A tyrosine stands on one helix of thiamine-phosphate synthase, the only aromatic residue in a mostly helical site where a hydrophobic patch lies among polar and charged side chains.

The target sequence is: MKNLGLYIIIDPNNIGKADLYNLAKEIIEAGADTIQLRNKKSGDKEMIVQANLIKALCDANDTIFIINDRVNVAIETKPDGIHLGREDMDVNECRKIFGNDFIIGNSNATKDEALLSSKLNLNYVAIGSLFETTTKKDTIPSSINVIKDLKDTKFKLPIVGIGGINKERAKKVLESGADSLCISSAVTLSDNPRKEVLDIKKIMKKYGK

The starting design, a 64-residue minibinder, is: MEEEFKDIYALAEKIVDKYNKSDDPEEKQYYADRLNALYILLLQKFPGDGKRKNAFIILIFERR

In silico complex, binder last:
């Protein structure tokens, strides 16, 4: 599986005044490795249009494209993968729909939760929320120590660190052993999203990621 | 605005090329859906611009 690398969540409801297409284009061209489209407010029809728009940019730049939550949107738009929360479709059922080449990841907050997830047919686990953030108000707290503890067990799945990450915090998350950084508002609400992506990519390269 | 139109048009050209090279009807439909999303974007960004609209229509409906 291709490295998820710098994994940016774009939520059209949390991009301020930015234009969705232009924001996604700048993030992708600056070198984001994975884009997730997240939209908790719009109906499926609007999200399908948004997904097709972002997928066009991802295809042109060899960028992994992930849909958050909505299996019906993923069926319609055929992204590279889906990210499932705790209340979303069962992983086994989702795997039956999309097959073995589809990227499936899920949300975890504790070591025990992630260890149970590792028994499922997943391609990655996300560990979060690592820091305080306003992007996802109802998130369960986690810490970088969960990532450290998992790495000490020779955990086999890629670990994506998520929640309140910015370029000042990226070093701590990478030092914990995270394989990928998942970032949202620090990039999508930045005055210069392109520069934020470039700066974070430089930091990740120092850690071989 | 001229640079933004050129970028959208160039992206659409790449997708039209992929559409034309595909022999899989399901794959062709996915490319068509992407072109439709770009067309909707074009209408939003360049309202009332008949020249740009016509150039885009030729690209996505007549060149494929």
């Amino acid at each position: 599986m291709k490295n998820l690398g710098l994994y940016i969540i774009i939520d059209p409801n949390n991009i301020g005044k930015a234009d969705l297409y232009n924001l996604a284009k700048e993030i992708i061209e600056a070198g984001a490795d994975t884009i997730q489209l997240r939209n908790k407010k719009s109906g499926d029809k609007e999200m399908i249009v948004q997904a097709n728009l972002i997928k066009a940019l991802c295809d042109a730049n060899d960028t992994i494209f992930i849909i958050n939550d909505r299996v019906n949107v993923a069926i319609e738009t055929k992204p590279d993968g889906i990210h499932l929360g705790r209340e979303d479709m069962d992983v086994n059922e989702c795997r039956k729909i999309f097959g073995n080449d589809f990227i499936i990841g899920n949300s975890n907050a504790t070591k025990d939760e992630a260890l149970l997830s590792s028994k499922l047919n997943l391609n990655y686990v996300a560990i979060g929320s690592l820091f305080e953030t306003t992007t996802k108000k109802d998130t369960i707290p986690s810490s970088i120590n969960v990532i450290k503890d998992l790495k000490d067990t020779k955990f086999k799945l890629p670990i994506v660190g998520i929640g309140g990450i910015n370029k000042e915090r990226a070093k701590k998350v990478l030092e914990s052993g995270a394989d990928s950084l998942c970032i949202s508002s620090a990039v999508t609400l930045s005055d210069n999203p392109r520069k934020e992506v470039l700066d974070i990519k430089k930091i990740m390269k120092k850690y071989g990621k | 605005m001229e640079e933004e139109f050129k970028d959208i048009y160039a992206l659409a050209e790449k997708i039209v090329d992929k559409y034309n090279k595909s022999d899989d009807p399901e794959e062709k439909q996915y490319y068509a859906d992407r072109l439709n999303a770009l067309y909707i974007l074009l209408l939003q960004k360049f309202p009332g611009d008949g020249k740009r609209k016509n150039a885009f229509i030729i690209l996505i409906f007549e060149r494929r």

Every structure and binding outcome described here is computed, and none is measured.

That tyrosine is target Y21, and V49, L53, A56 and L57 complete the patch. The binder approaches with I8, L11 and I15 on its first helix and A37 and L41 on its second. Each candidate carries substitutions in the template, meaning the best binder so far.

The E4->L, L11->M, E26->D variant is predicted to lose affinity. In the template, E4 hydrogen-bonds to target N22, L11 rests against target Y21, A56 and L57, and E26 pairs with target K78. The candidate cannot be placed reliably on the target, and with three contact positions changed together, no one substitution can be blamed.

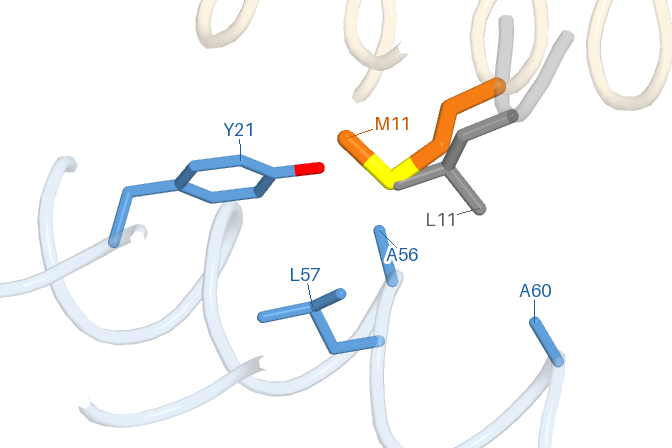
Binder L11->M beside target Y21, A56, L57 and A60, with the old side chain gray, the new one orange and target residues blue. Each close-up shows one of several predicted models, with close polar atoms joined by dashes; only those that persist from model to model count as bonds in the text.

For D7->N, D33->R and A37->E, the computed consequence is a loss in complex formation. No dependable arrangement emerges, so we reason from the template. Asparagine lacks the charge that D7 offers target K25, and glutamate at binder position 37 would bring a charge up against target N52 and the hydrophobic L53. Either might outweigh any attraction between the new arginine and target E76.

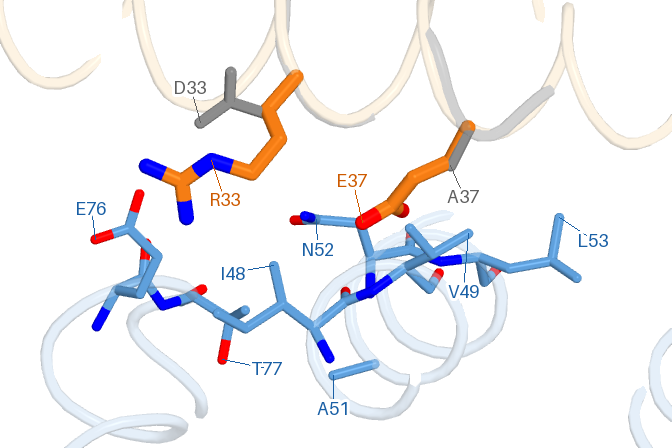
A37->E and D33->R, laid onto the template's pose near target V49, N52, L53 and E76.

The set L11->F, A37->F and L38->Q is predicted to underperform the template. Its binding geometry is uncertain. Two rings replace smaller side chains already touching the target's patch, so crowding is plausible, and glutamine adds polarity near target Y21 and L53.

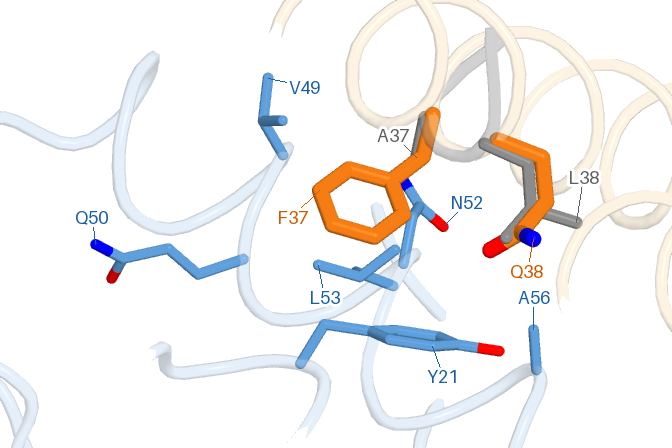
A37->F and L38->Q, superimposed on the template's pose beside target Y21, V49, N52 and L53.

The D33->G, R34->Q, I60->A variant makes a large gain in predicted affinity and becomes the template. Previously, binder D33 sat near target E76 and binder R34 near target K55, both pairings of like charge. Now the backbone of G33 hydrogen-bonds to target N52, while Q34 lies against target N52 and A56, giving up arginine's salt bridge to target D59.

Binder A37 also reaches target V49 and binder L38 settles onto target L53, although binder I15 loosens from target A56. This suggests that the second helix seats more closely. Binder position 60 has no lasting contact before or after, but the credit cannot be divided among the three substitutions.

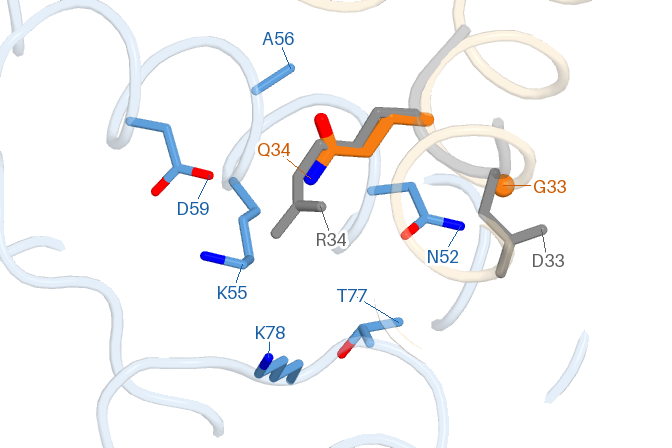
R34->Q and D33->G with target N52, K55, A56 and D59.

With L11->A, G33->D and A37->V, modelled complex formation suffers a large loss. The candidate finds no convincing position on the target. Alanine would remove much of L11's hydrophobic surface, aspartate returns a charge near target E76, and valine adds bulk against target V49, N52 and L53.

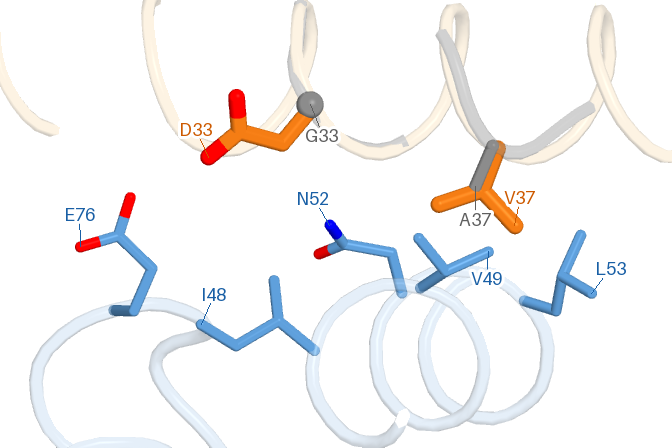
A37->V and G33->D, laid onto the template's pose near target V49, N52, L53 and E76.

Set against the template, G33->H is predicted to fall short. The backbone hydrogen bond to target N52 disappears, and histidine only grazes target N52 and E76. Binder A37 also leaves target V49. New contacts elsewhere, including a salt bridge from binder E26 to target K78, do not compensate, perhaps because the ring holds the helix away from the surface.

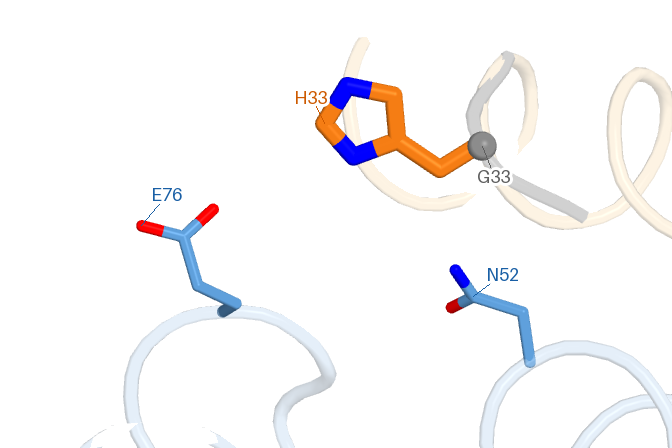
G33->H with target N52 and E76.

The L11->M variant loses predicted affinity. Methionine keeps contact with target A56 and L57 but trades target Y21 for A60, and binder I8 loses the tyrosine too. Binder Y30 and Q34 form new hydrogen bonds to target D59. Branched leucine seems to hold the first helix against the tyrosine better than the longer, more flexible methionine does.

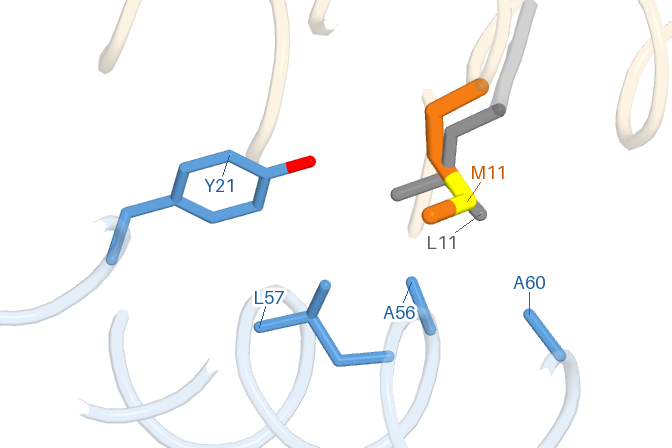
L11->M among target Y21, A56, L57 and A60.

For A37->V, the computed consequence is a large loss in binding. Alanine nestles among target V49, N52 and L53, whereas the valine candidate has no trustworthy placement. Because this substitution stands alone, it is informative: the space apparently cannot take two more methyl groups. That would also fit the earlier candidates carrying glutamate, phenylalanine or valine here.

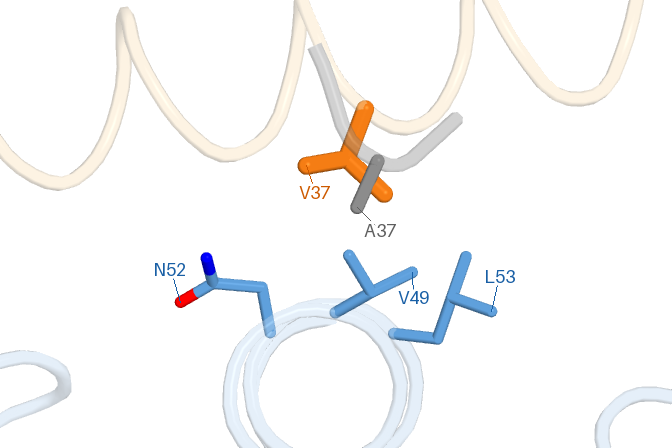
A37->V with target V49, N52 and L53.

The pair I8->L and L38->I roughly matches the template in predicted binding and is not carried forward. Binder L8 still covers target Y21, while binder I38 only brushes target L53 and A56. Hydrogen bonds to target N22 and N52 go, but fresh packing appears on target A56, D59 and T77, which may balance the account.

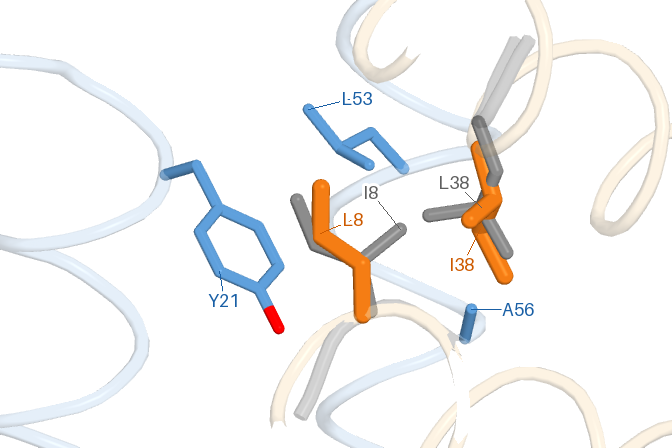
L38->I and I8->L beside target Y21, L53 and A56.

The I8->S, Y30->R, L38->F variant is expected to lose affinity. Serine scarcely reaches target Y21, and binder L11 loses that ring as well. Arginine stays against target K78 but lacks Y30's packing on target E76 and its hydrogen bond to the backbone of target I75. Phenylalanine spreads over target Y21, L53 and A56, seemingly without repaying those losses.

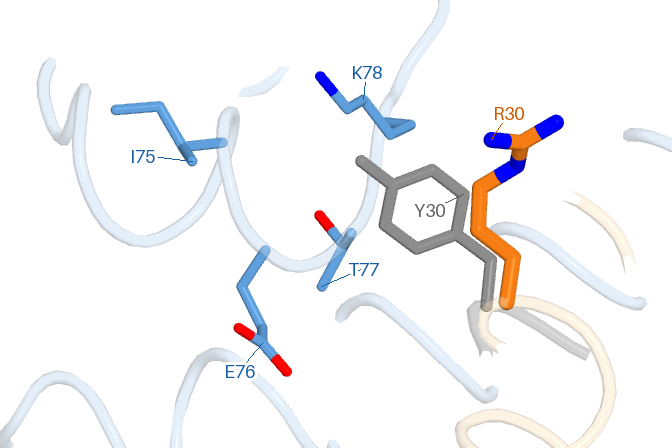
Y30->R with target I75, E76, T77 and K78.

Together, E4->A, L38->R and I40->V bring a large loss in modelled complex formation. No reliable complex is obtained. In the template, these positions meet target N22, L53 and V49, respectively. An arginine on the hydrophobic patch is a natural suspect, since burying an unpaired charge is costly, but a missing hydrogen bond and a shorter side chain may contribute.

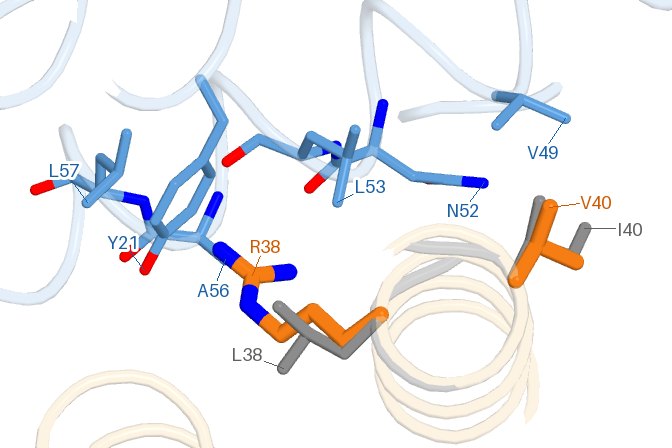
I40->V and L38->R, placed on the template's pose near target Y21, V49, L53 and A56.

The set N36->D and R63->N is predicted to outperform the template, and replaces it. Neither position, one on the second helix and one in the terminal loop, has a persistent target contact before or after. Both substitutions make the binder more negative, but the contacts do not explain the gain.

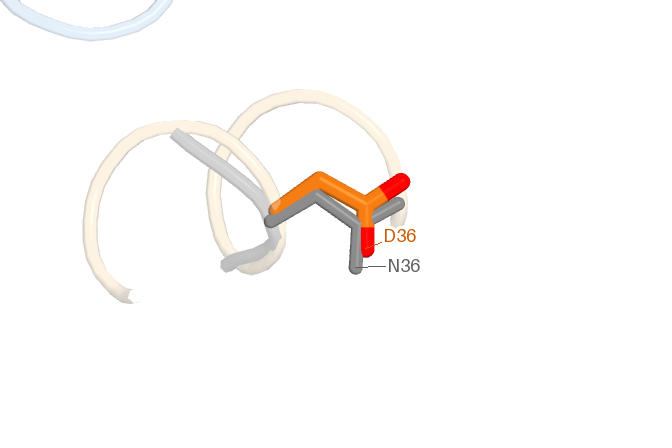
N36->D, with no target residue near enough to draw.

The I15->W, K18->N, G33->Y variant loses a great deal of predicted affinity. Its position on the target is unresolved. In the template, I15 and K18 just skim target A56 and D59, and G33 bonds through its backbone to target N52. Tyrosine may obstruct that approach, as histidine seemed to, though the bulky tryptophan could also interfere.

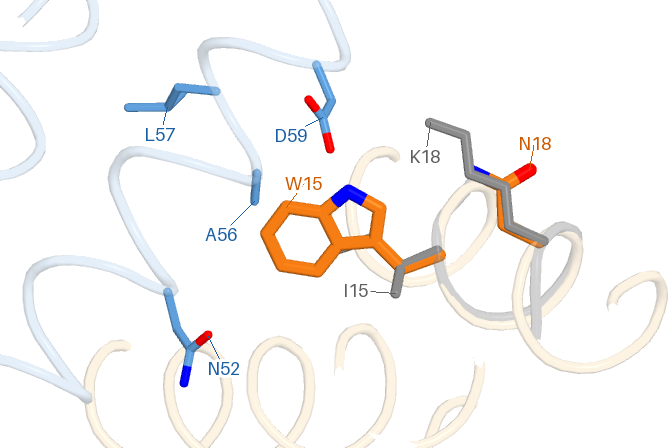
I15->W and K18->N, laid onto the template's pose beside target N52, A56, L57 and D59.

For F5->Y, P47->K and A55->E, the computed effect on complex formation is a loss. None of these binder positions touches the target consistently. Even so, binder Y30 shifts from target I75 and E76 toward K55 and D59, and binder Q34 leaves target N52. The effect may pass through the binder's own fold, but the cause is unclear.

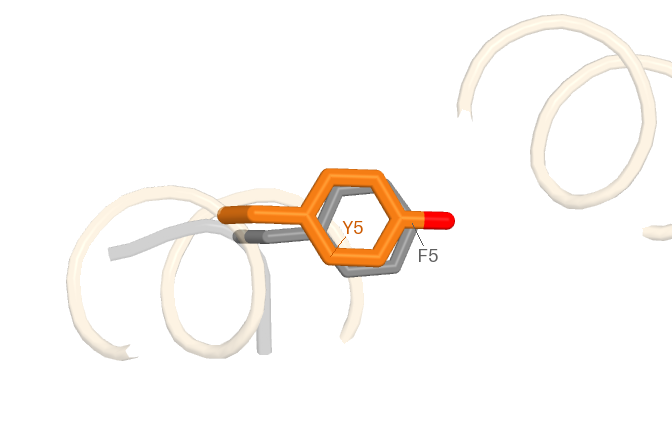
F5->Y, with no target residue close enough to show.

The set G33->D, L35->Q and F61->Y stands about level with the template in predicted binding, so the template stays. Aspartate loses the backbone bond to target N52 and sits near target E76, while binder Y30 moves toward target K55 and D59. The other two positions make no regular contact. Aspartate is thus tolerated in this company, a caution against crediting the earlier large gain to glycine alone.

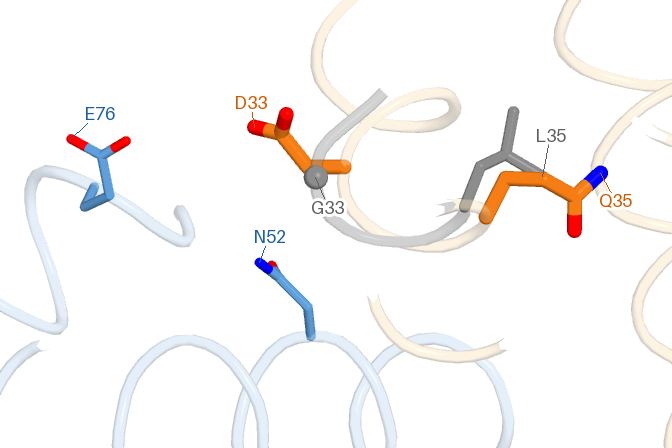
G33->D and L35->Q with target N52 and E76.

The I15->V variant gains predicted affinity and becomes the template. Isoleucine and valine both touch target A56 only lightly, and no other contact changes. A smaller side chain may sit more comfortably at this edge, but the contacts do not show why.

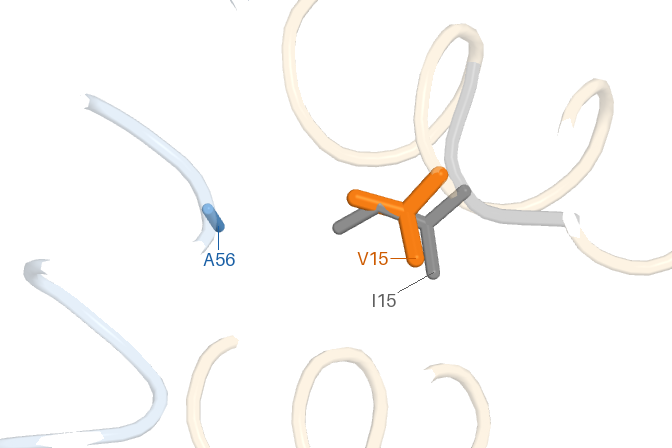
I15->V beside target A56.

This last template is the best design overall, with far better predicted binding than the start. It carries I15->V, D33->G, R34->Q, N36->D, I60->A and R63->N.

Its sequence is: MEEEFKDIYALAEKVVDKYNKSDDPEEKQYYAGQLDALYILLLQKFPGDGKRKNAFIILAFENR

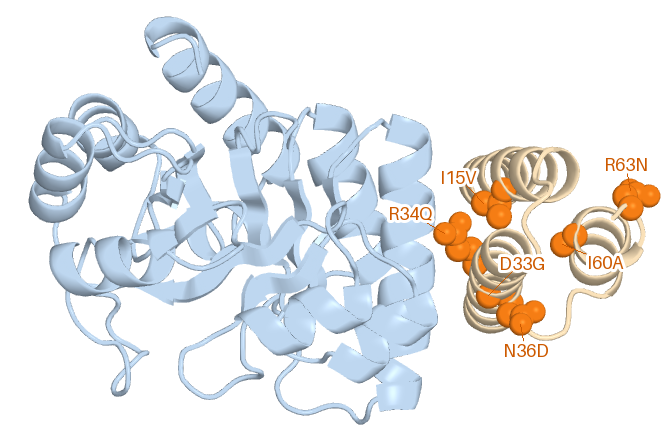
The whole final complex, with the target pale blue, the binder pale orange and side chains that differ from the start as orange spheres.

The predictions favor a binder that covers the target's hydrophobic patch with aliphatic side chains. Binder I8, L11 and L41 gather around target Y21, binder L38 meets target L53, and binder I40 meets target V49. Leucine is preferred to methionine at binder position 11, and valine to isoleucine at 15. The clearest preference is for alanine at 37, where even valine is very costly.

Around this core, the favored design meets target N52 with the backbone of G33 and a neutral Q34, hydrogen-bonds Y30 to the backbone of target I75, and pairs D7 and K45 with target K25 and D19. The predictions argue against rings at binder position 33 and added bulk at 37. Less firmly, because those substitutions came in groups, they also discourage polar or charged side chains at binder positions 8 and 38.